Student: The target is a GST N-terminal domain-containing protein from Grimontia sp. AD028: MNKIFKNAGLMPSKTIHTKKGRSMPELNAHNLYHKNYCPFCLKVRAALKMMNLDVALVDVGADREAYQELVTEGGRGMVPCLRIEHDDGTVEWMYESDDIIEYFEENFAK

The starting nanobody, numbered sequentially rather than by an antibody scheme, is: QVQLQESGGGLVQAGGSLRLSCAASGNTRSLVVMGWYRQAPGKEREFVAAIFRDGEAHYADSVKGRFTISRDNAKNTVYLQMNSLKPEDTAVYYCASILFDYWGQGTQVTVSS

Folding the sequences together gives this model.
């Protein structure tokens, strides 16, 4: 029983993990959708500062296009919300401040 | 563990000013974002202001331009300067560590007409 094997050095630009898990996206593939005086958003930002992580912020109070993206692609216009772009091009939207904090703590904090 | 103690509340006439203080003790390295909330009788607790360790400050729309939050990191103390006070500012004011959900016991502010 013969199967076709890829034996060439030509690979996709992205690595896809097995069923057990994905490659962890780099920190710069993350965007925190937030509002400046939202208490839960401030909680996430405080946690990120404590972990010494510099995560890009997207202010949905000032950027109408970003708010519309959050509603349509994320499914809800609620903040904070973490947008994660995975190496395979898929986008994950993670709501809930405690889940976002736990995600960074488990995967990026030392 | 952090303990937060508010002071500076009291009775003041409308148009007057008060300065609240919040002294923190214990593990104060964790106090990255400190804030003030208030609760009037029969209402839910509402956000007033917050300040990061580096001085970045945020305010509820209802207090912008009248209230100023500040902090003295060497004294582990956060301040709320309240100017142009109105009867609707009457509430118990709570100091909080936003990240770790530590709360003070509250200080009463009463603004008479």
């Amino acid at each position: 029983m013969n199967k076709i094997f890829k034996n060439a050095g030509l690979m996709p630009s992205k690595t896809i993990h097995t069923k057990k898990g994905r490659s962890m996206p780099e920190l710069n593939a993350h965007n925190l959708y937030h509002k400046n005086y939202c208490p839960f958003c401030l909680k996430v930002r405080a946690a990120l500062k404590m972990m010494n992580l510099d995560v890009a912020l997207v202010d949905v109070g000032a950027d109408r296009e970003a708010y519309q993206e959050l509603v349509t692609e994320g499914g809800r216009g609620m903040v904070p919300c973490l947008r994660i772009e995975h190496d395979d091009g898929t986008v994950e939207w993670m709501y809930e401040s405690d889940d976002i904090i736990e995600y960074f703590e488990e995967n990026f904090a030392k | 563990q952090v303990q937060l103690q508010e002071s500076g509340g009291g009775l003041v006439q409308a148009g007057g000013s008060l300065r609240l203080s919040c002294a923190a003790s214990g593990n104060t390295r964790s106090l990255v974002v400190m804030g003030w909330y208030r609760q009037a009788p029969g209402k839910e607790r509402e956000f007033v202001a917050a300040i990061f360790r580096d001085g970045e400050a945020h305010y509820a729309d209802s207090v912008k331009g009248r209230f100023t939050i500040s902090r003295d990191n060497a004294k582990n103390t956060v301040y709320l300067q309240m100017n142009s006070l109105k009867p609707e500012d009457t509430a118990v004011y709570y100091c909080a560590s936003i990240l770790f959900d530590y709360w003070g016991q509250g200080t009463q502010v009463t603004v008479s007409s």

Where do they meet?

Tutor: All structures and shifts in binding here are predictions, not measurements. The target offers helical residues Pro39, Leu42, Lys43, Arg45, Ala46, Lys49 and Met50, plus loop residues Asn36 and Tyr37. The nanobody meets this mixed greasy and positive surface with all three CDR loops and framework Phe47. Each step changes the best design so far, the reference.

Student: What does Leu99Glu do in CDR3?

Tutor: Predicted binding stays about level, so the start remains the reference. Leucine lies against the target's Ala46, Ala47 and Met50, whereas glutamate touches Lys43. A new salt bridge from the binder's Asp54 to target Lys49 may offset the lost hydrophobic contact.

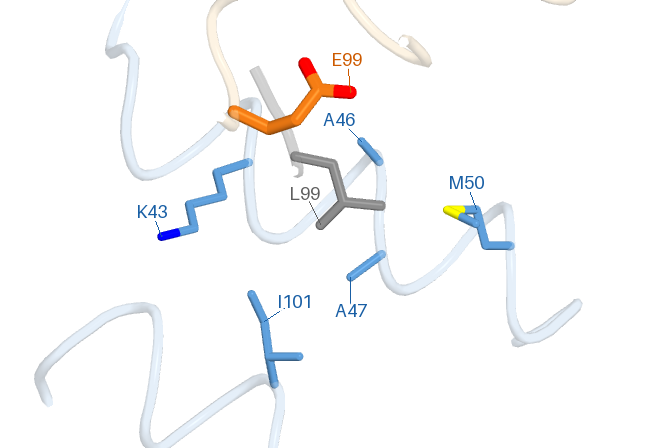
Leu99Glu near target Lys43, Ala46 and Met50, with the old side chain gray, the new orange and target residues blue. Each close-up shows one of several predicted models, with close polar atoms joined by dashes; a bond that most other predictions lack is treated as absent in the text.

Student: And Asp54Asn + Leu99Ile + Phe100Val?

Tutor: The calculation strongly disfavors it and finds no reliable placement. It removes a negative charge near target Lys49 and reshapes two CDR3 side chains touching Met50, but their effects cannot be separated.

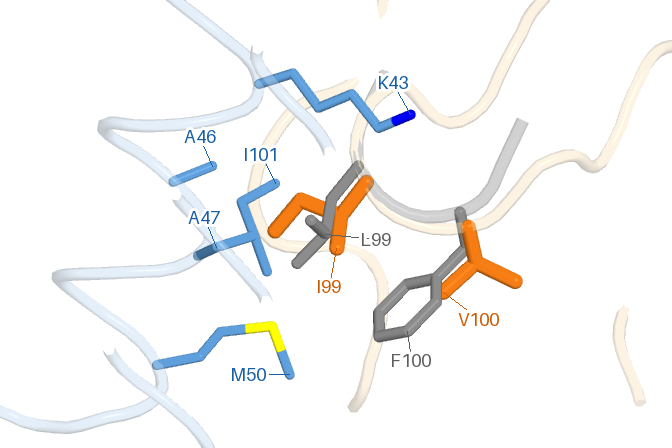
Leu99Ile and Phe100Val near target Ala46, Ala47 and Met50.

Student: What about Tyr59Ser in CDR2?

Tutor: It is predicted to bind better and becomes the reference. Both side chains only graze target Tyr37, so the effect is probably indirect. The binder's Asp54 gains a salt bridge to Lys49, though that also appears with Leu99Glu without a net benefit.

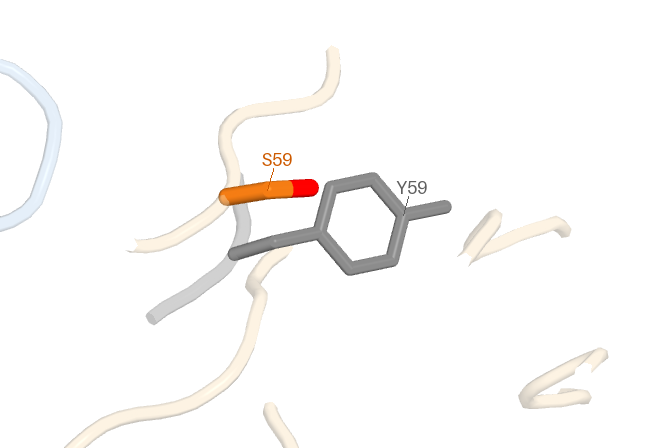
Tyr59Ser, with no target residue close enough to draw.

Student: How does Ala50Phe + Phe52Tyr + Glu56Arg fare?

Tutor: It is far less likely to bind, by the model, and has no dependable pose. In the reference's CDR2, Ala50 brushes target Leu42, Phe52 rests on Leu42, Arg45 and Lys49, and Glu56 pairs with Arg45. An arginine facing Arg45 could repel it, but this step isolates nothing.

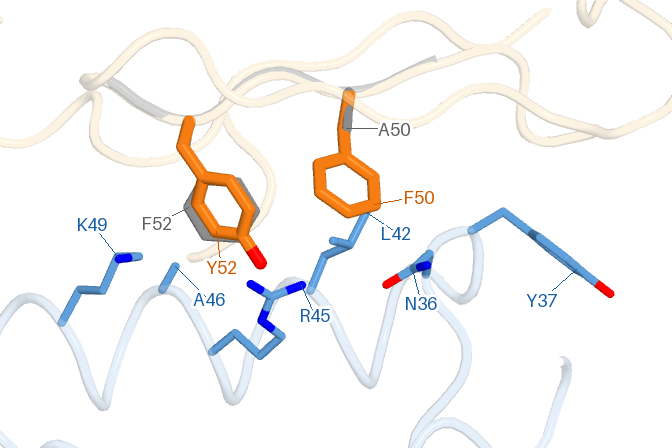
Phe52Tyr and Ala50Phe, overlaid on the earlier pose, near target Asn36, Leu42 and Arg45.

Student: Then Phe52Leu on its own?

Tutor: That is expected to be a much weaker binder, with no convincing placement. Leucine is still hydrophobic, but may lack the broad face needed to cover target Leu42 and the carbon stems of Arg45 and Lys49.

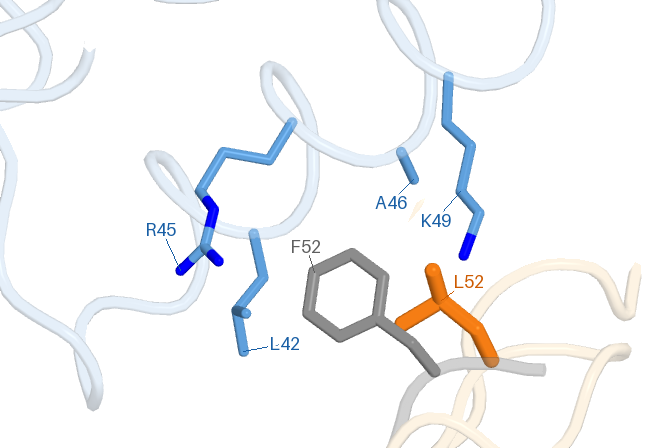
Phe52Leu near target Leu42, Arg45 and Lys49.

Student: What happens with His58Phe in CDR2?

Tutor: The modelled interaction gets weaker. Histidine touches target Asn36, and phenylalanine adds Leu42, but the nanobody shifts. Its Phe52, Asp54 and Glu56 gain contacts, while Val32, Val33 and Phe47 lose theirs with Lys49, Ala46 and Leu42 respectively. Those losses may outweigh the gains.

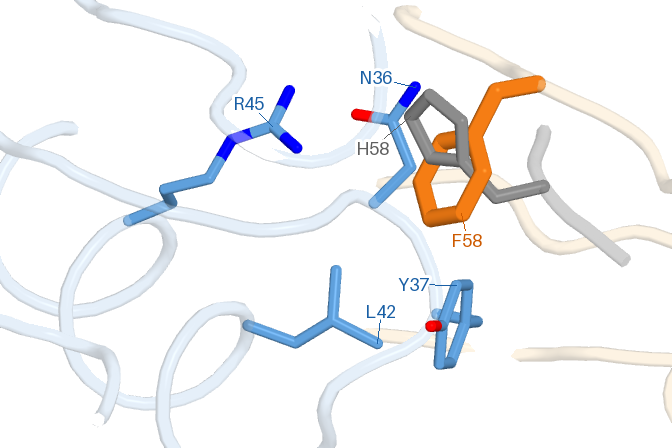
His58Phe near target Asn36, Tyr37 and Leu42.

Student: And Phe52Met?

Tutor: It is predicted to bind much worse, and its position on the target is uncertain. Flexible methionine, like leucine, fails to replace the ring against Leu42, Arg45 and Lys49, suggesting that shape matters beyond greasiness.

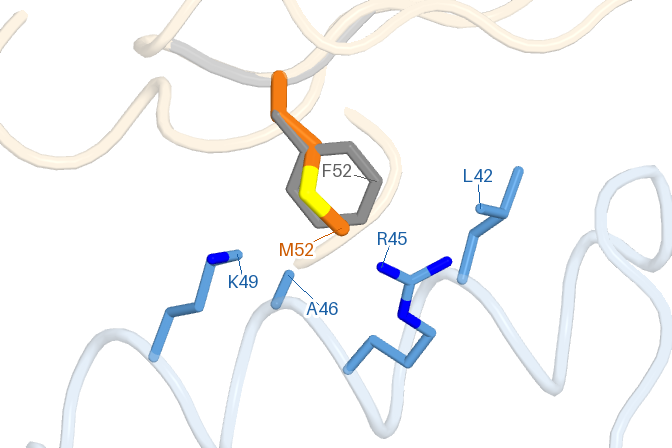
Phe52Met, overlaid on the earlier pose, near target Leu42, Arg45 and Lys49.

Student: What comes of Phe52Gly + His58Leu + Leu99Tyr?

Tutor: The calculation heavily disfavors it, leaving no trustworthy pose. Losing the Phe52 ring could be enough, but the side chains touching target Asn36, Ala46 and Ala47 are replaced too.

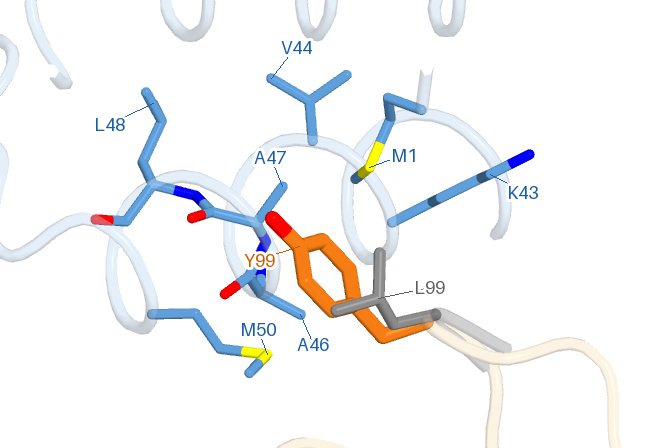
Leu99Tyr, overlaid on the earlier pose, near target Lys43, Ala46 and Ala47.

Student: How about Glu56Ser + Ser59Tyr + Ile98Leu?

Tutor: By the model, binding becomes much less likely, with no settled arrangement. This removes the charge paired with target Arg45, undoes Tyr59Ser and alters the CDR3 side chain resting on Leu42 and Lys43. Any of these could contribute.

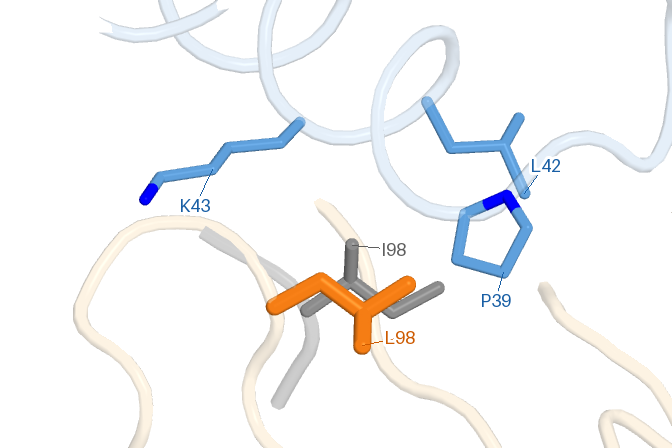
Ile98Leu near target Pro39, Leu42 and Lys43.

Student: What does Glu56Ile do alone?

Tutor: It is expected to be a weaker binder. Glutamate forms a salt bridge with target Arg45, which isoleucine hardly reaches. The binder's His58 picks up a hydrogen bond to Arg45, apparently too little to replace the charge pair.

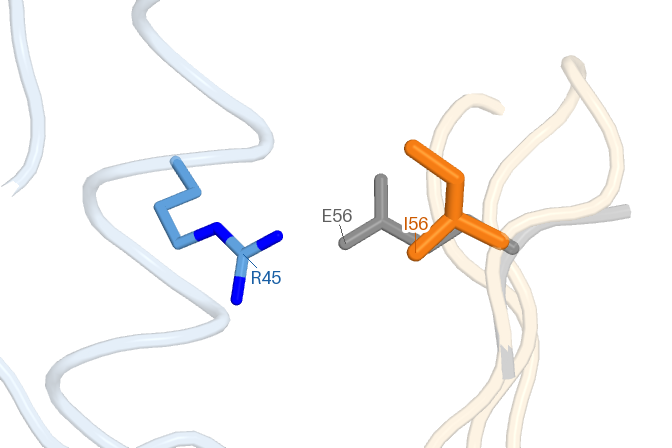
Glu56Ile beside target Arg45.

Student: And Asp54Glu in CDR2?

Tutor: The modelled interaction gets stronger, making this the reference. Both acids form a salt bridge with target Lys49. Glutamate's extra carbon might ease the geometry, but the contacts show no difference.

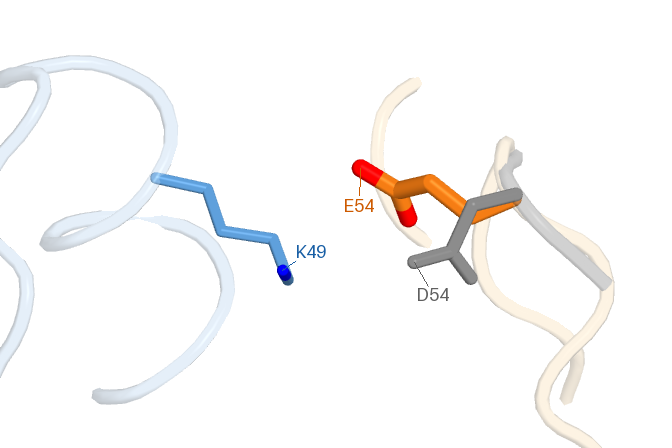
Asp54Glu beside target Lys49.

Student: What about Ser59Asn?

Tutor: Predicted binding is essentially unchanged, so serine stays. Both small polar residues just skim target Tyr37, giving the interface little to distinguish.

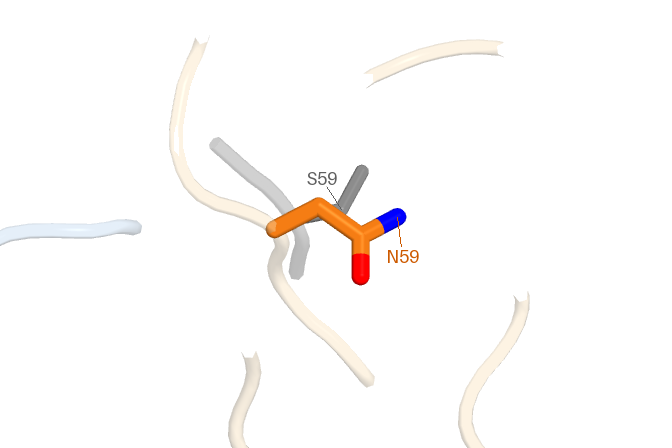
Ser59Asn, with no target residue near enough to show.

Student: How does Phe52Asp + Glu56Gly + Ile98Asn turn out?

Tutor: It is predicted to bind far worse and cannot be placed reliably. Two hydrophobic side chains covering target Leu42 become polar, and the acid paired with Arg45 disappears. Their individual costs are unknown.

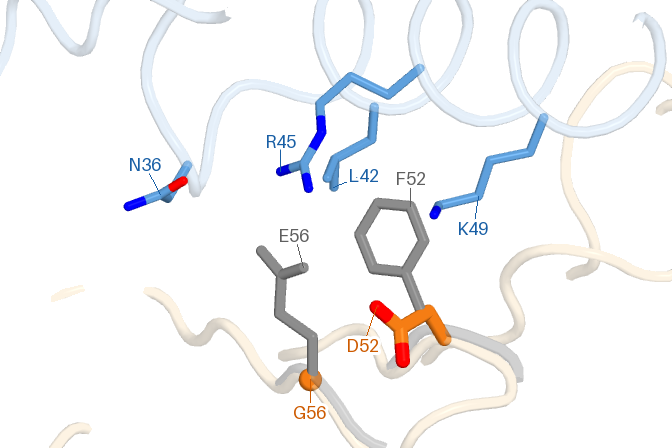
Phe52Asp and Glu56Gly, overlaid on the earlier pose, near target Leu42, Arg45 and Lys49.

Student: And Ala50Phe + Glu54Asp + Phe100Tyr?

Tutor: The calculation favors it, and all three changes enter the reference. Where alanine only brushes target Leu42, Phe50 presses against Leu42 and Asn36. Asp54 keeps the Lys49 salt bridge and also lies against that residue. Tyr100 has no consistent contact, giving up phenylalanine's hold on target Phe5 and Met50.

The nanobody shifts as well: its Phe52 reaches Ala46, Glu56 pairs with Lys49 and Leu99 meets Leu42, while Val32 leaves Ala46, Lys49 and Met50. Filling space beside Leu42 is a plausible benefit, but no single change can take the credit.

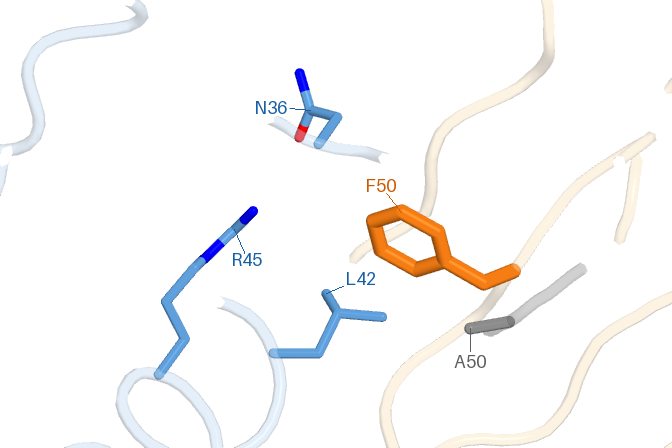
Ala50Phe near target Asn36, Leu42 and Arg45.

Student: What does Arg53Trp do in CDR2?

Tutor: The design is more likely to bind, by the model, and becomes the reference. Arginine makes no lasting contact, whereas tryptophan spreads over target Ala46, Lys49 and Met50. The binder's Val32 regains Met50, and Glu56 nestles against Lys49. The large ring probably buries greasy surface, and removing a positive charge near Lys49 may help.

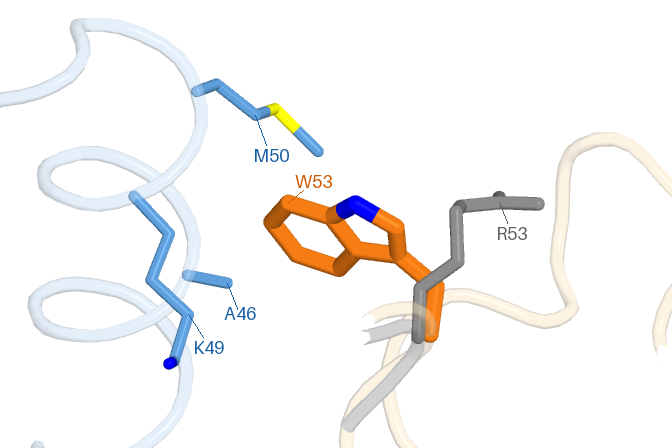
Arg53Trp near target Ala46, Lys49 and Met50.

Student: And His58Val?

Tutor: The modelled interaction gets much weaker, so histidine stays. Both residues touch target Asn36, and the contacts do not explain the drop. Since phenylalanine also does worse, histidine's polar ring may suit this spot.

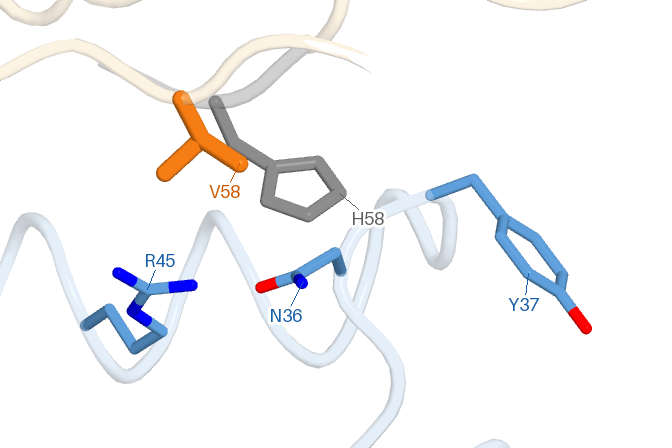
His58Val near target Asn36, Tyr37 and Arg45.

Student: Which design comes out best overall?

Tutor: The one carrying Ala50Phe + Arg53Trp + Tyr59Ser + Phe100Tyr, with position 54 back at aspartate. It is predicted to bind far better than the start, with a confidently modelled interface: QVQLQESGGGLVQAGGSLRLSCAASGNTRSLVVMGWYRQAPGKEREFVAFIFWDGEAHSADSVKGRFTISRDNAKNTVYLQMNSLKPEDTAVYYCASILYDYWGQGTQVTVSS

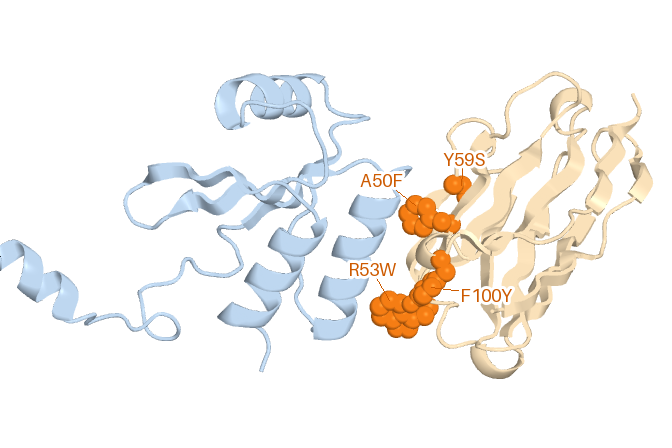
The final complex, with the target pale blue, the binder pale orange and side chains differing from the start as orange spheres.

Student: So what does this target want from a binder?

Tutor: The predictions favor aromatic cover for its helix, with acids alongside, mostly from CDR2. The binder's Phe52 spans target Leu42, Arg45, Ala46 and Lys49, and Trp53 extends the cover to Met50. Phe50 sits against Asn36 and Leu42, though its benefit is seen only in combination. Glu56 pairs with Arg45 and Lys49, and an acid at 54 also meets Lys49.

Around that core, the predictions favor histidine at 58 beside Asn36 and a small polar residue at 59. In CDR3, Ile98 and Leu99 add hydrophobic contact with Leu42, although 99 tolerates glutamate in the starting design. The changes to avoid, by the model, are trading the ring at 52 for leucine or methionine, replacing the acid at 56 with a greasy residue, and putting phenylalanine or valine at 58.